The target was bacterial peptide deformylase.

Target sequence: MALLPIVIYPDPRLEQVSEPVTDINDEIRTLVADMVETLYASDGVGLAAVQIGALKRIFVLDPTFAGGTKTDPALVFINPEIVFTEGKIKEEEGCLSLPGVFIPVERFAKSRVRATNLAGETFELEGTGLLSRAFQHELDHLDGNLTIMKIGGIRRRLALRKLRTPEEEE

Starting binder: SRAERRFRRYVEMGRRMSDPEFKEVLRRTISESEGMMSLVNRIVEESDDPRARRVARRVRNISRM

Computed backbone of the complex, before any changes:
């Protein structure tokens, strides 16, 4: 496992569409392990493969946001798709690839993702609130979409200023 | 407000917990609460209280995707 640098906007890879995984082999297992290590080091909710430079349709989530514990394995979503949505929720979202930027984003309040795990088994997971938002956020990454693309005009310009002005630390 | 009072309680809890314990409390809070992120962002940007800002920044950091 390796701790890899997070890919930061405006790196063009973040706007590319990630490719499906056709074979869950040792390369994919190593990539997922690297993603999980990087996610935990960042203290984030989730991470898409493109955020460490791999254009594969994979994202991972910290299990503590899905009802698990720190000792549970990370949740792995290979070739994910959302198969059900309901309702609306609007919350500010941060992104590991947009340091210092938090943008109000409207998402489906409930969503269900279908994906494949590392054992090659298809599964579905339904979430509400933060988990539902995380499914949609990470899937957007796999389609080359970032939160700043969901806002326009003055709001987008204000958000981009925060990216160019380092956030003060205490 | 109710959200502000709840946030203040988390600030006080953080004084009494180890960093890993407090992080877990915050993670559960974010999973269960709606509207918290707007408050947290305003505290980071506008509050005069350094402790409140530090906790709010931590909530923002662990909410990133």
């Amino acid at each position: 496992m390796a701790l890899l640098p997070i890919v930061i906007y405006p790196d063009p890879r973040l706007e590319q569409v990630s490719e499906p995984v056709t074979d869950i082999n040792d390369e994919i297992r190593t990539l997922v392990a690297d993603m999980v290590e990087t996610l935990y080091a960042s203290d984030g909710v989730g991470l898409a493969a493109v955020q460490i430079g791999a254009l594969k349709r994979i994202f991972v989530l910290d299990p503590t946001f899905a009802g698990g514990t720190k000792t549970d394995p990370a949740l792995v979503f290979i070739n994910p798709e959302i198969v059900f949505t309901e309702g609306k929720i609007k919350e500010e979202e941060g992104c590991l690839s947009l340091p210092g930027v938090f943008i109000p984003v409207e998402r489906f309040a409930k969503s269900r993702v279908r994906a494949t795990n590392l054992a090659g088994e298809t599964f579905e997971l339904e979430g509400t609130g933060l988990l539902s938002r995380a499914f949609q956020h990470e899937l957007d990454h796999l389609d080359g979409n970032l939160t700043i693309m969901k806002i326009g005009g003055i709001r987008r310009r204000l958000a981009l200023r925060k990216l160019r002005t380092p956030e003060e630390e205490e | 407000s109710r959200a502000e009072r709840r946030f203040r309680r988390y600030v006080e809890m953080g004084r009494r917990m180890s960093d890993p314990e407090f992080k877990e409390v915050l993670r559960r809070t974010i999973s269960e609460s709606e509207g918290m992120m707007s408050l947290v962002n305003r505290i980071v940007e506008e509050s005069d209280d350094p402790r409140a800002r530090r906790v709010a920044r931590r909530v923002r950091n662990i909410s990133r995707m």

The structures and all effects on binding described here are a model's predictions, plausible but never measured.

The first design made the replacements K23->S/R27->Q/M36->T in the binder. K23 had formed a salt bridge with target D43, R27 had bridged to target D43 and D62 while resting against F65, and M36 had only grazed target E91. The design ranked worse than its parent, the starting binder. T36 gained a backbone hydrogen bond to E91, but S23 and Q27 held no steady contact. Removing the positive charges facing an acidic patch was the likely cost.

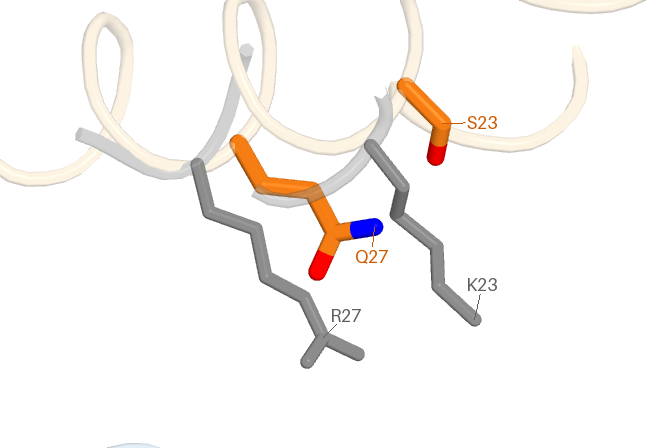
R27->Q and K23->S, with the old binder laid onto the new pose, old side chains in gray and new ones in orange; target residues, blue in the close-ups, are too distant to be drawn here. These views use one predicted model apiece and draw its polar contacts as dashes; the discussion ignores those that don't recur across predictions.

Next came S31->N/S38->D. S31 had lightly brushed target T64, F65 and L130, and S38 had done the same at target E91 and E92. The modelled interface improved, and this design became the parent. N31 hydrogen-bonded to the target backbone at T128, L130 and L131, whereas D38 put a negative charge beside the glutamates. The longer reach of asparagine probably outweighed that repulsion, though neither replacement was tried alone.

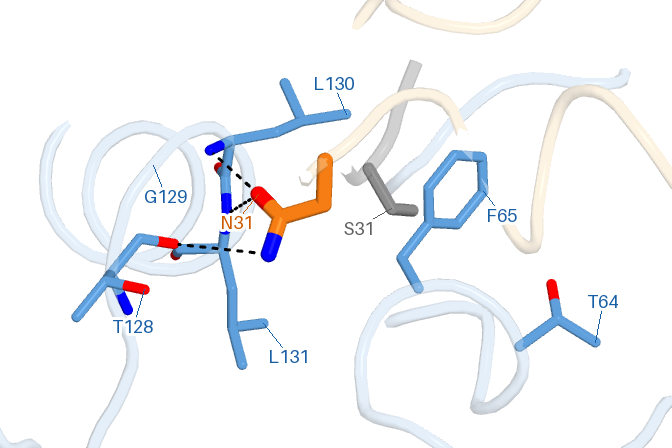
S31->N with target T64, F65, T128, G129, L130 and L131.

E24->N/G35->S changed a glutamate at the fringe of target T64 and K70, and a loop glycine whose backbone bonded to target E91. The result ranked far worse. N24 lay against K70, but S35 lost the E91 bond, and binder N31 let go of L130 and L131. Glycine allows backbone shapes that other residues resist, so serine may have distorted the loop.

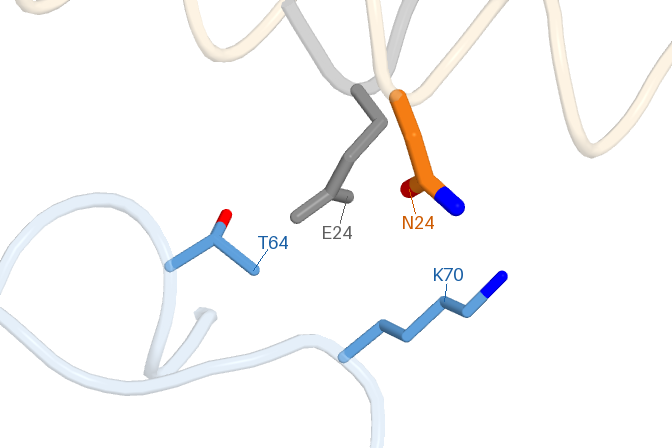
E24->N with target T64 and K70.

In K23->S/R64->K, the lysine paired with target D43 was replaced along with an arginine near the binder's tail. R64 had bonded to the target backbone at S42 and V45 and lain along G94, L96 and F102. The modelled interface deteriorated. K64 kept most of this but missed S42, perhaps because lysine lacks arginine's broad hydrogen-bonding tip. S23 again lost touch with D43, so either change could have been responsible.

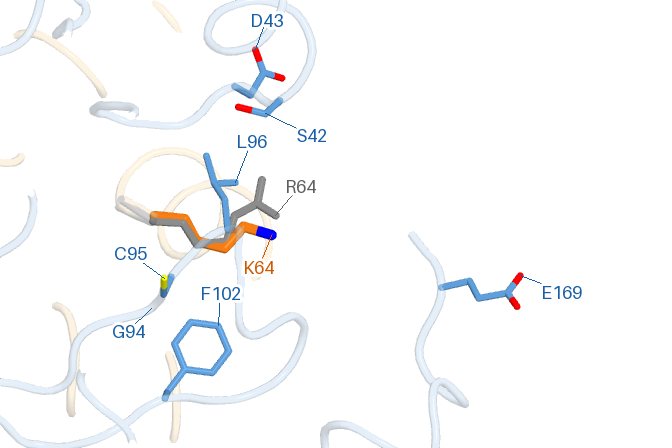
R64->K with target S42, D43, G94, C95, L96, F102 and E169.

D38->S/N41->H/N61->Y restored the serine beside target E91 and E92, changed an asparagine resting on E92, and enlarged one that only skimmed target D43, G44 and F102. This design ranked better and took over as parent. S38 hydrogen-bonded to E91, H41 bonded to E92, and Y61 reached target E169 and E170. Relief from charge repulsion and the added aromatic surface may both have helped.

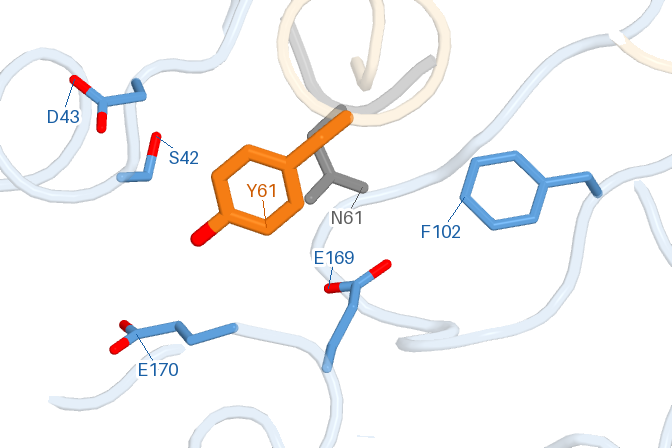
N61->Y with target S42, D43, F102, E169 and E170.

R9->E/R51->E/R58->K involved binder arginines with no steady target contact. The modelled interface improved, and these replacements were carried forward too. The new side chains also stayed clear of the target. Elsewhere, binder N31 shifted toward target T128 and G129, and binder Y61 met target D43 while R27 loosened there. These contacts did not clearly explain the gain.

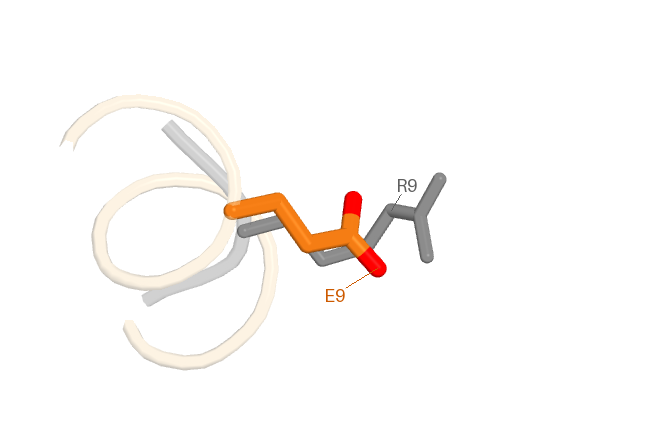
R9->E, with no target residue near enough to be drawn.

M36->S/M65->Y replaced a methionine that hardly reached target E91 and the binder's terminal methionine, which sat among target V45, E93, R133, A134 and H137, its backbone bonded to G94 and L96. The design ranked far worse, and the pose shifted. S36 made no steady contact. Y65 occupied the pocket but lost R133, and binder R27 lost its bridge to target D43. A rigid ring may have fitted poorly where a flexible chain had nestled.

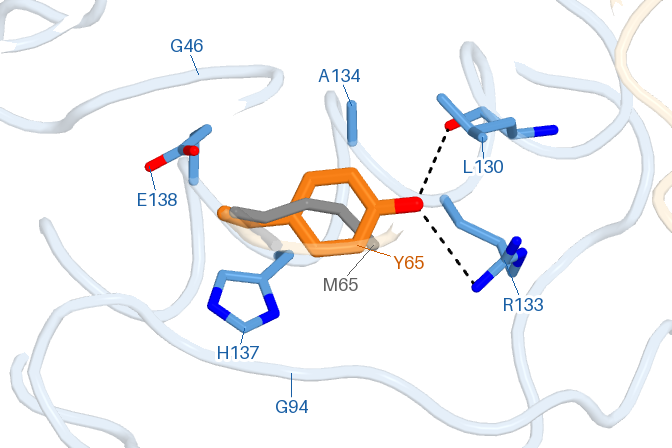
M65->Y with target G46, G94, L130, R133, A134, H137 and E138.

With E24->N/E45->D/I62->L, the old glutamates had only marginal contacts, E24 with target T64 and K70 and E45 with target K162, while I62 leaned on target F65. The modelled interface deteriorated. N24 remained peripheral, D45 had no steady partner, and L62 lay against target D43 instead of F65. Trading a hydrophobic neighbor for a charged one was a plausible cause.

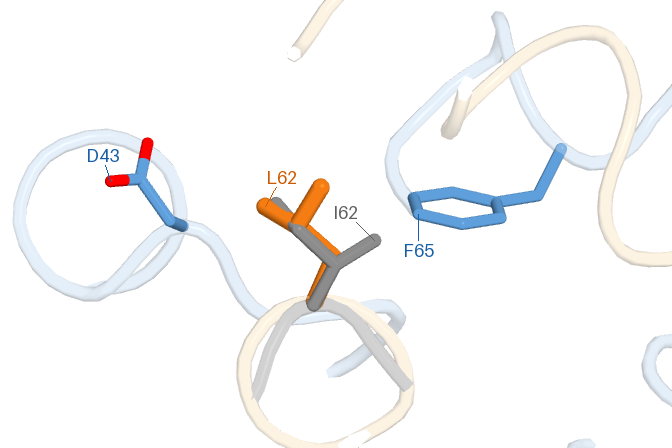
I62->L with target D43 and F65.

E34->K/M37->R/E45->Y altered glutamates that just reached target E91 and K162, plus a methionine that rested on E91 and bonded to it through the backbone. This one ranked far worse. K34 made no steady contact, although R37 formed a salt bridge with E91 and Y45 hydrogen-bonded to K162. The backbone bond at position 37 disappeared, as did binder N31's contacts with target T128 and G129. The new pairings apparently did not make up for these losses.

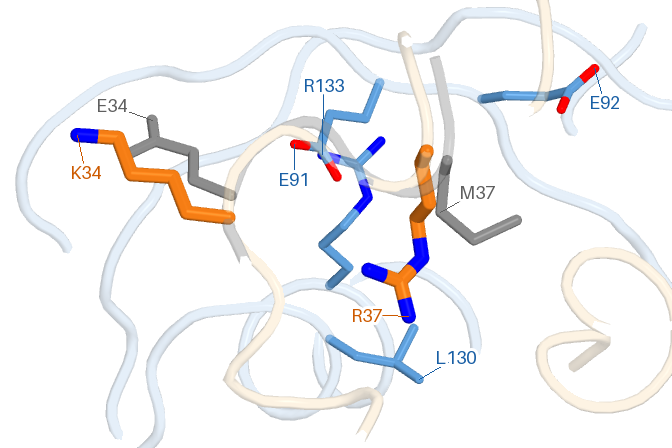
M37->R and E34->K with target E91, E92, L130 and R133.

H41->S/Y61->D/M65->Q removed the histidine on target E92, the tyrosine against target D43, E169 and E170, and the methionine in the pocket. The modelled interface deteriorated sharply. S41 bonded to E92, but D61 made only faint contact, and Q65, despite a backbone bond to target Q51, lost E93 and R133. An aspartate in acidic surroundings and a polar amide in methionine's place were both likely liabilities.

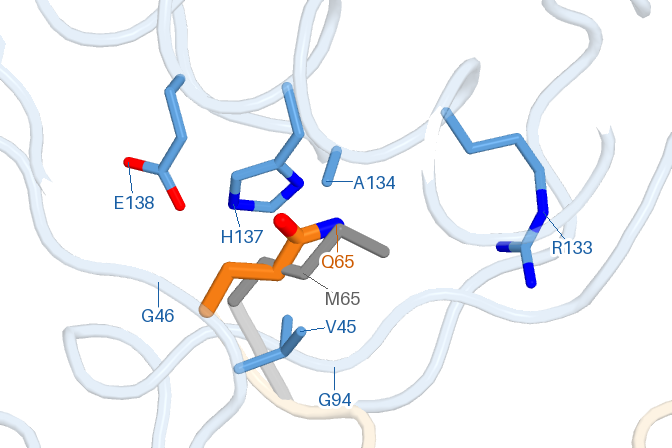
M65->Q with target V45, G46, G94, R133, A134, H137 and E138.

K23->E/E24->F/R27->Q changed the lysine bridging to target D43, the arginine bridging to target D43 and D62, and the glutamate near target T64 and K70. It ranked worse than the parent. F24 settled against target T64 and T69, and Q27 bonded to K70, but the salt bridges were gone and E23 faced D43 with a like charge. The added contacts seemed a poor substitute for complementary charge.

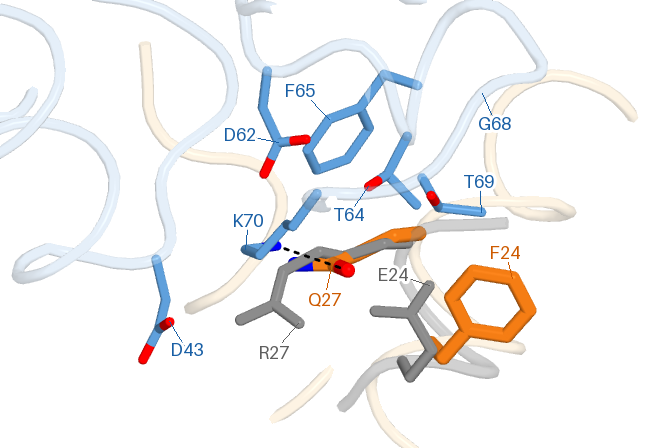
R27->Q and E24->F with target D43, D62, T64, F65, G68, T69 and K70.

In K23->S/N31->F, the partner of target D43 was replaced together with the asparagine bonded to the target backbone at T128 and L130. The modelled interface deteriorated. S23 had no steady contact, and F31 lay against target F65 and L130. Phenylalanine suited those greasy neighbors, but its ring could not supply the hydrogen bonds, which may have compounded the loss at D43.

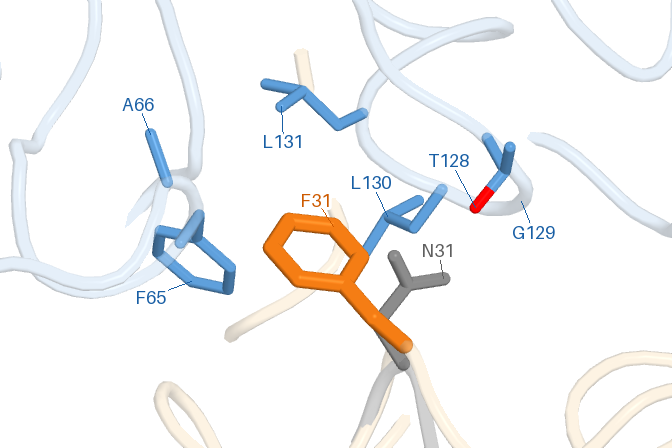
N31->F with target F65, A66, T128, G129, L130 and L131.

R27->Y/N31->H put rings in place of the arginine paired with target D43 and D62 and the asparagine bonded to target T128 and L130. The ranking was worse. Y27 bonded to the backbone of target G44 and touched D62, T64 and K70, while H31 rested on target F65 and L130 without hydrogen bonding. Both positions kept contact but gave up their specific polar pairings, which probably mattered more.

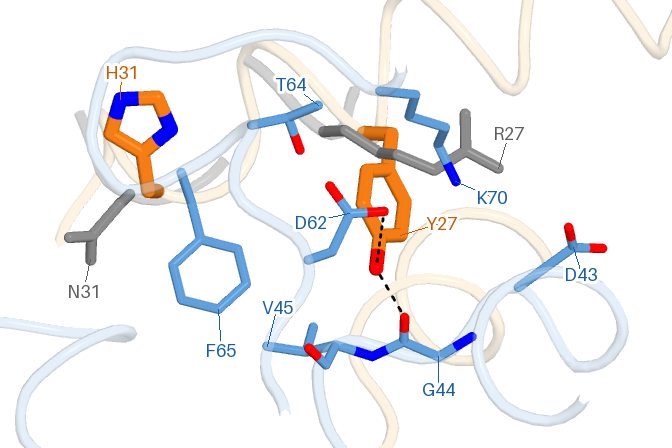
R27->Y and N31->H with target D43, G44, V45, D62, T64, F65 and K70.

E24->S/R64->Q/M65->Q changed the glutamate near target T64 and K70 and both tail residues. In this parent, R64 bridged to target E169 besides bonding to S42 and V45, and M65 filled its pocket. The design ranked far worse. S24 had no steady contact, Q64 lost S42 and E169, and Q65 no longer nestled against target V45, E93 or R133. The tail's backbone bonds to V45, G94 and L96 survived, suggesting that the side chains themselves were important.

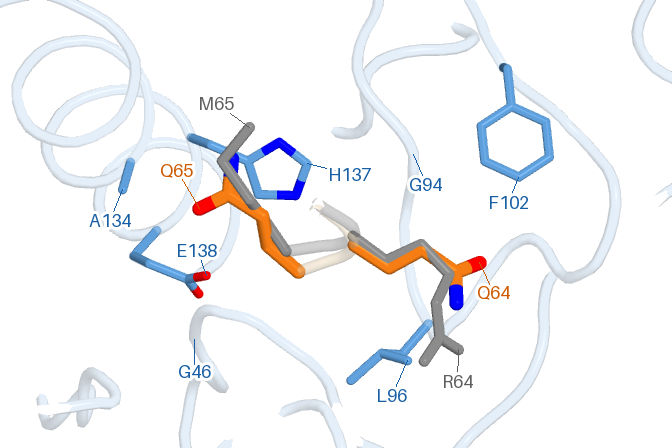
M65->Q and R64->Q with target G46, G94, L96, F102, A134, H137 and E138.

I30->F/H41->Y enlarged binder residues resting on target F65 and E92, respectively. The modelled interface deteriorated. F30 touched target L130 as well as F65, and Y41 stayed on E92. However, binder N31 lost its bond to target T128, binder M37 its bond to E91, and binder I62 its contact with F65. The extra bulk may have nudged these neighbors out of place.

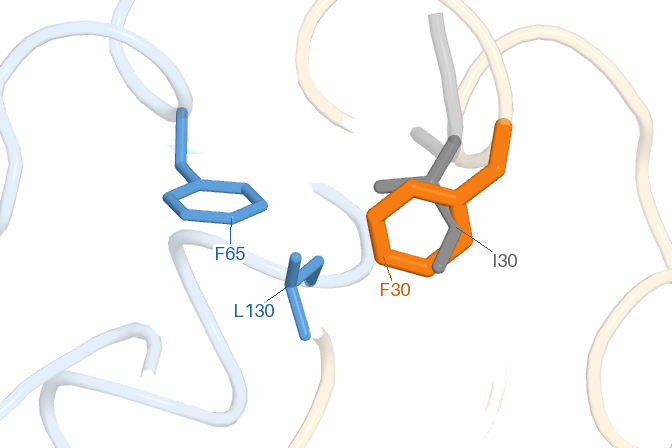
I30->F with target F65 and L130.

K23->V/E24->Q/I30->F replaced the lysine paired with target D43, the glutamate near target T64 and K70, and the isoleucine on target F65. This design ranked worse. V23 touched D43 without a salt bridge, Q24 stayed marginal, and F30 remained on F65. Binder N31 again lost target T128, and binder R27 lost F65, consistent with crowding by the larger ring.

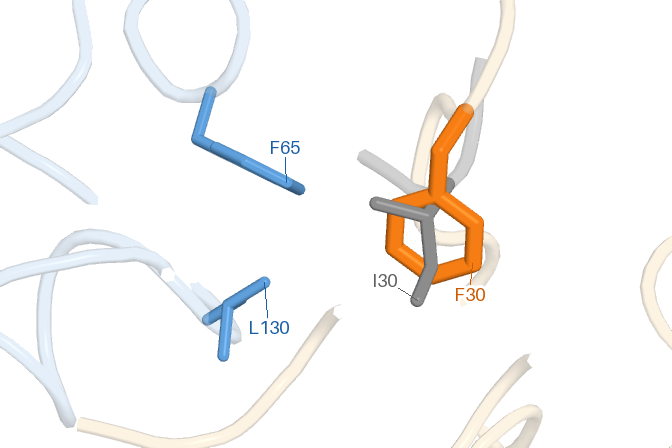
I30->F with target F65 and L130, the old binder laid onto the new pose.

E24->D/I62->K shortened the glutamate at the edge of target T64 and K70 and put a charge in place of the isoleucine on target F65. The modelled interface deteriorated greatly. D24 only grazed T64. K62 bridged to target D43, but binder R27 lost its bridges to D43 and D62, and binder I30 left F65. The lysine probably competed with R27 while abandoning a useful hydrophobic contact.

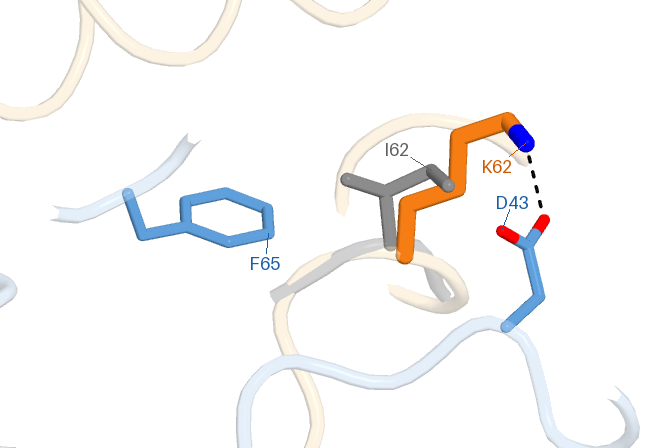
I62->K with target D43 and F65.

The best design overall was the one produced by R9->E/R51->E/R58->K, which also carried S31->N/N41->H/N61->Y. It ranked far better than the starting binder, and its interface was predicted with confidence.

Best binder: SRAERRFREYVEMGRRMSDPEFKEVLRRTINESEGMMSLVHRIVEESDDPEARRVARKVRYISRM

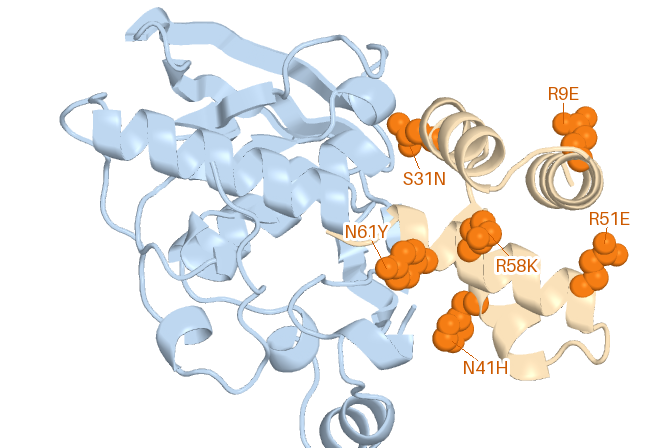
The whole final complex, with the target in pale blue, the binder in pale orange, and side chains that differ from the start as orange spheres.

For this target, the predictions favored a binder tail ending in R64 and M65. Methionine's flexible, nonpolar chain suited the pocket around target V45, A134 and H137, and arginine reached target S42 and E169. Every design with tyrosine or glutamine at binder position 65 ranked far worse, though always with other replacements present.

They also favored positive charges at binder positions 23 and 27, facing target D43 and D62, and isoleucines at 30 and 62 against target F65. Asparagine at binder position 31 supplied hydrogen bonds to the target backbone around T128 and L130. Along target E91 and E92, the preferred binder residues were G35, M37, neutral S38 and H41, while binder Y61 covered target D43, E169 and E170.

The predictions argued against acidic binder residues facing the target's acidic patches, rings at binder positions 30 and 31, and new salt bridges that came at the expense of established contacts. Since replacements were always made together, these preferences were inferences about each position, not isolated effects.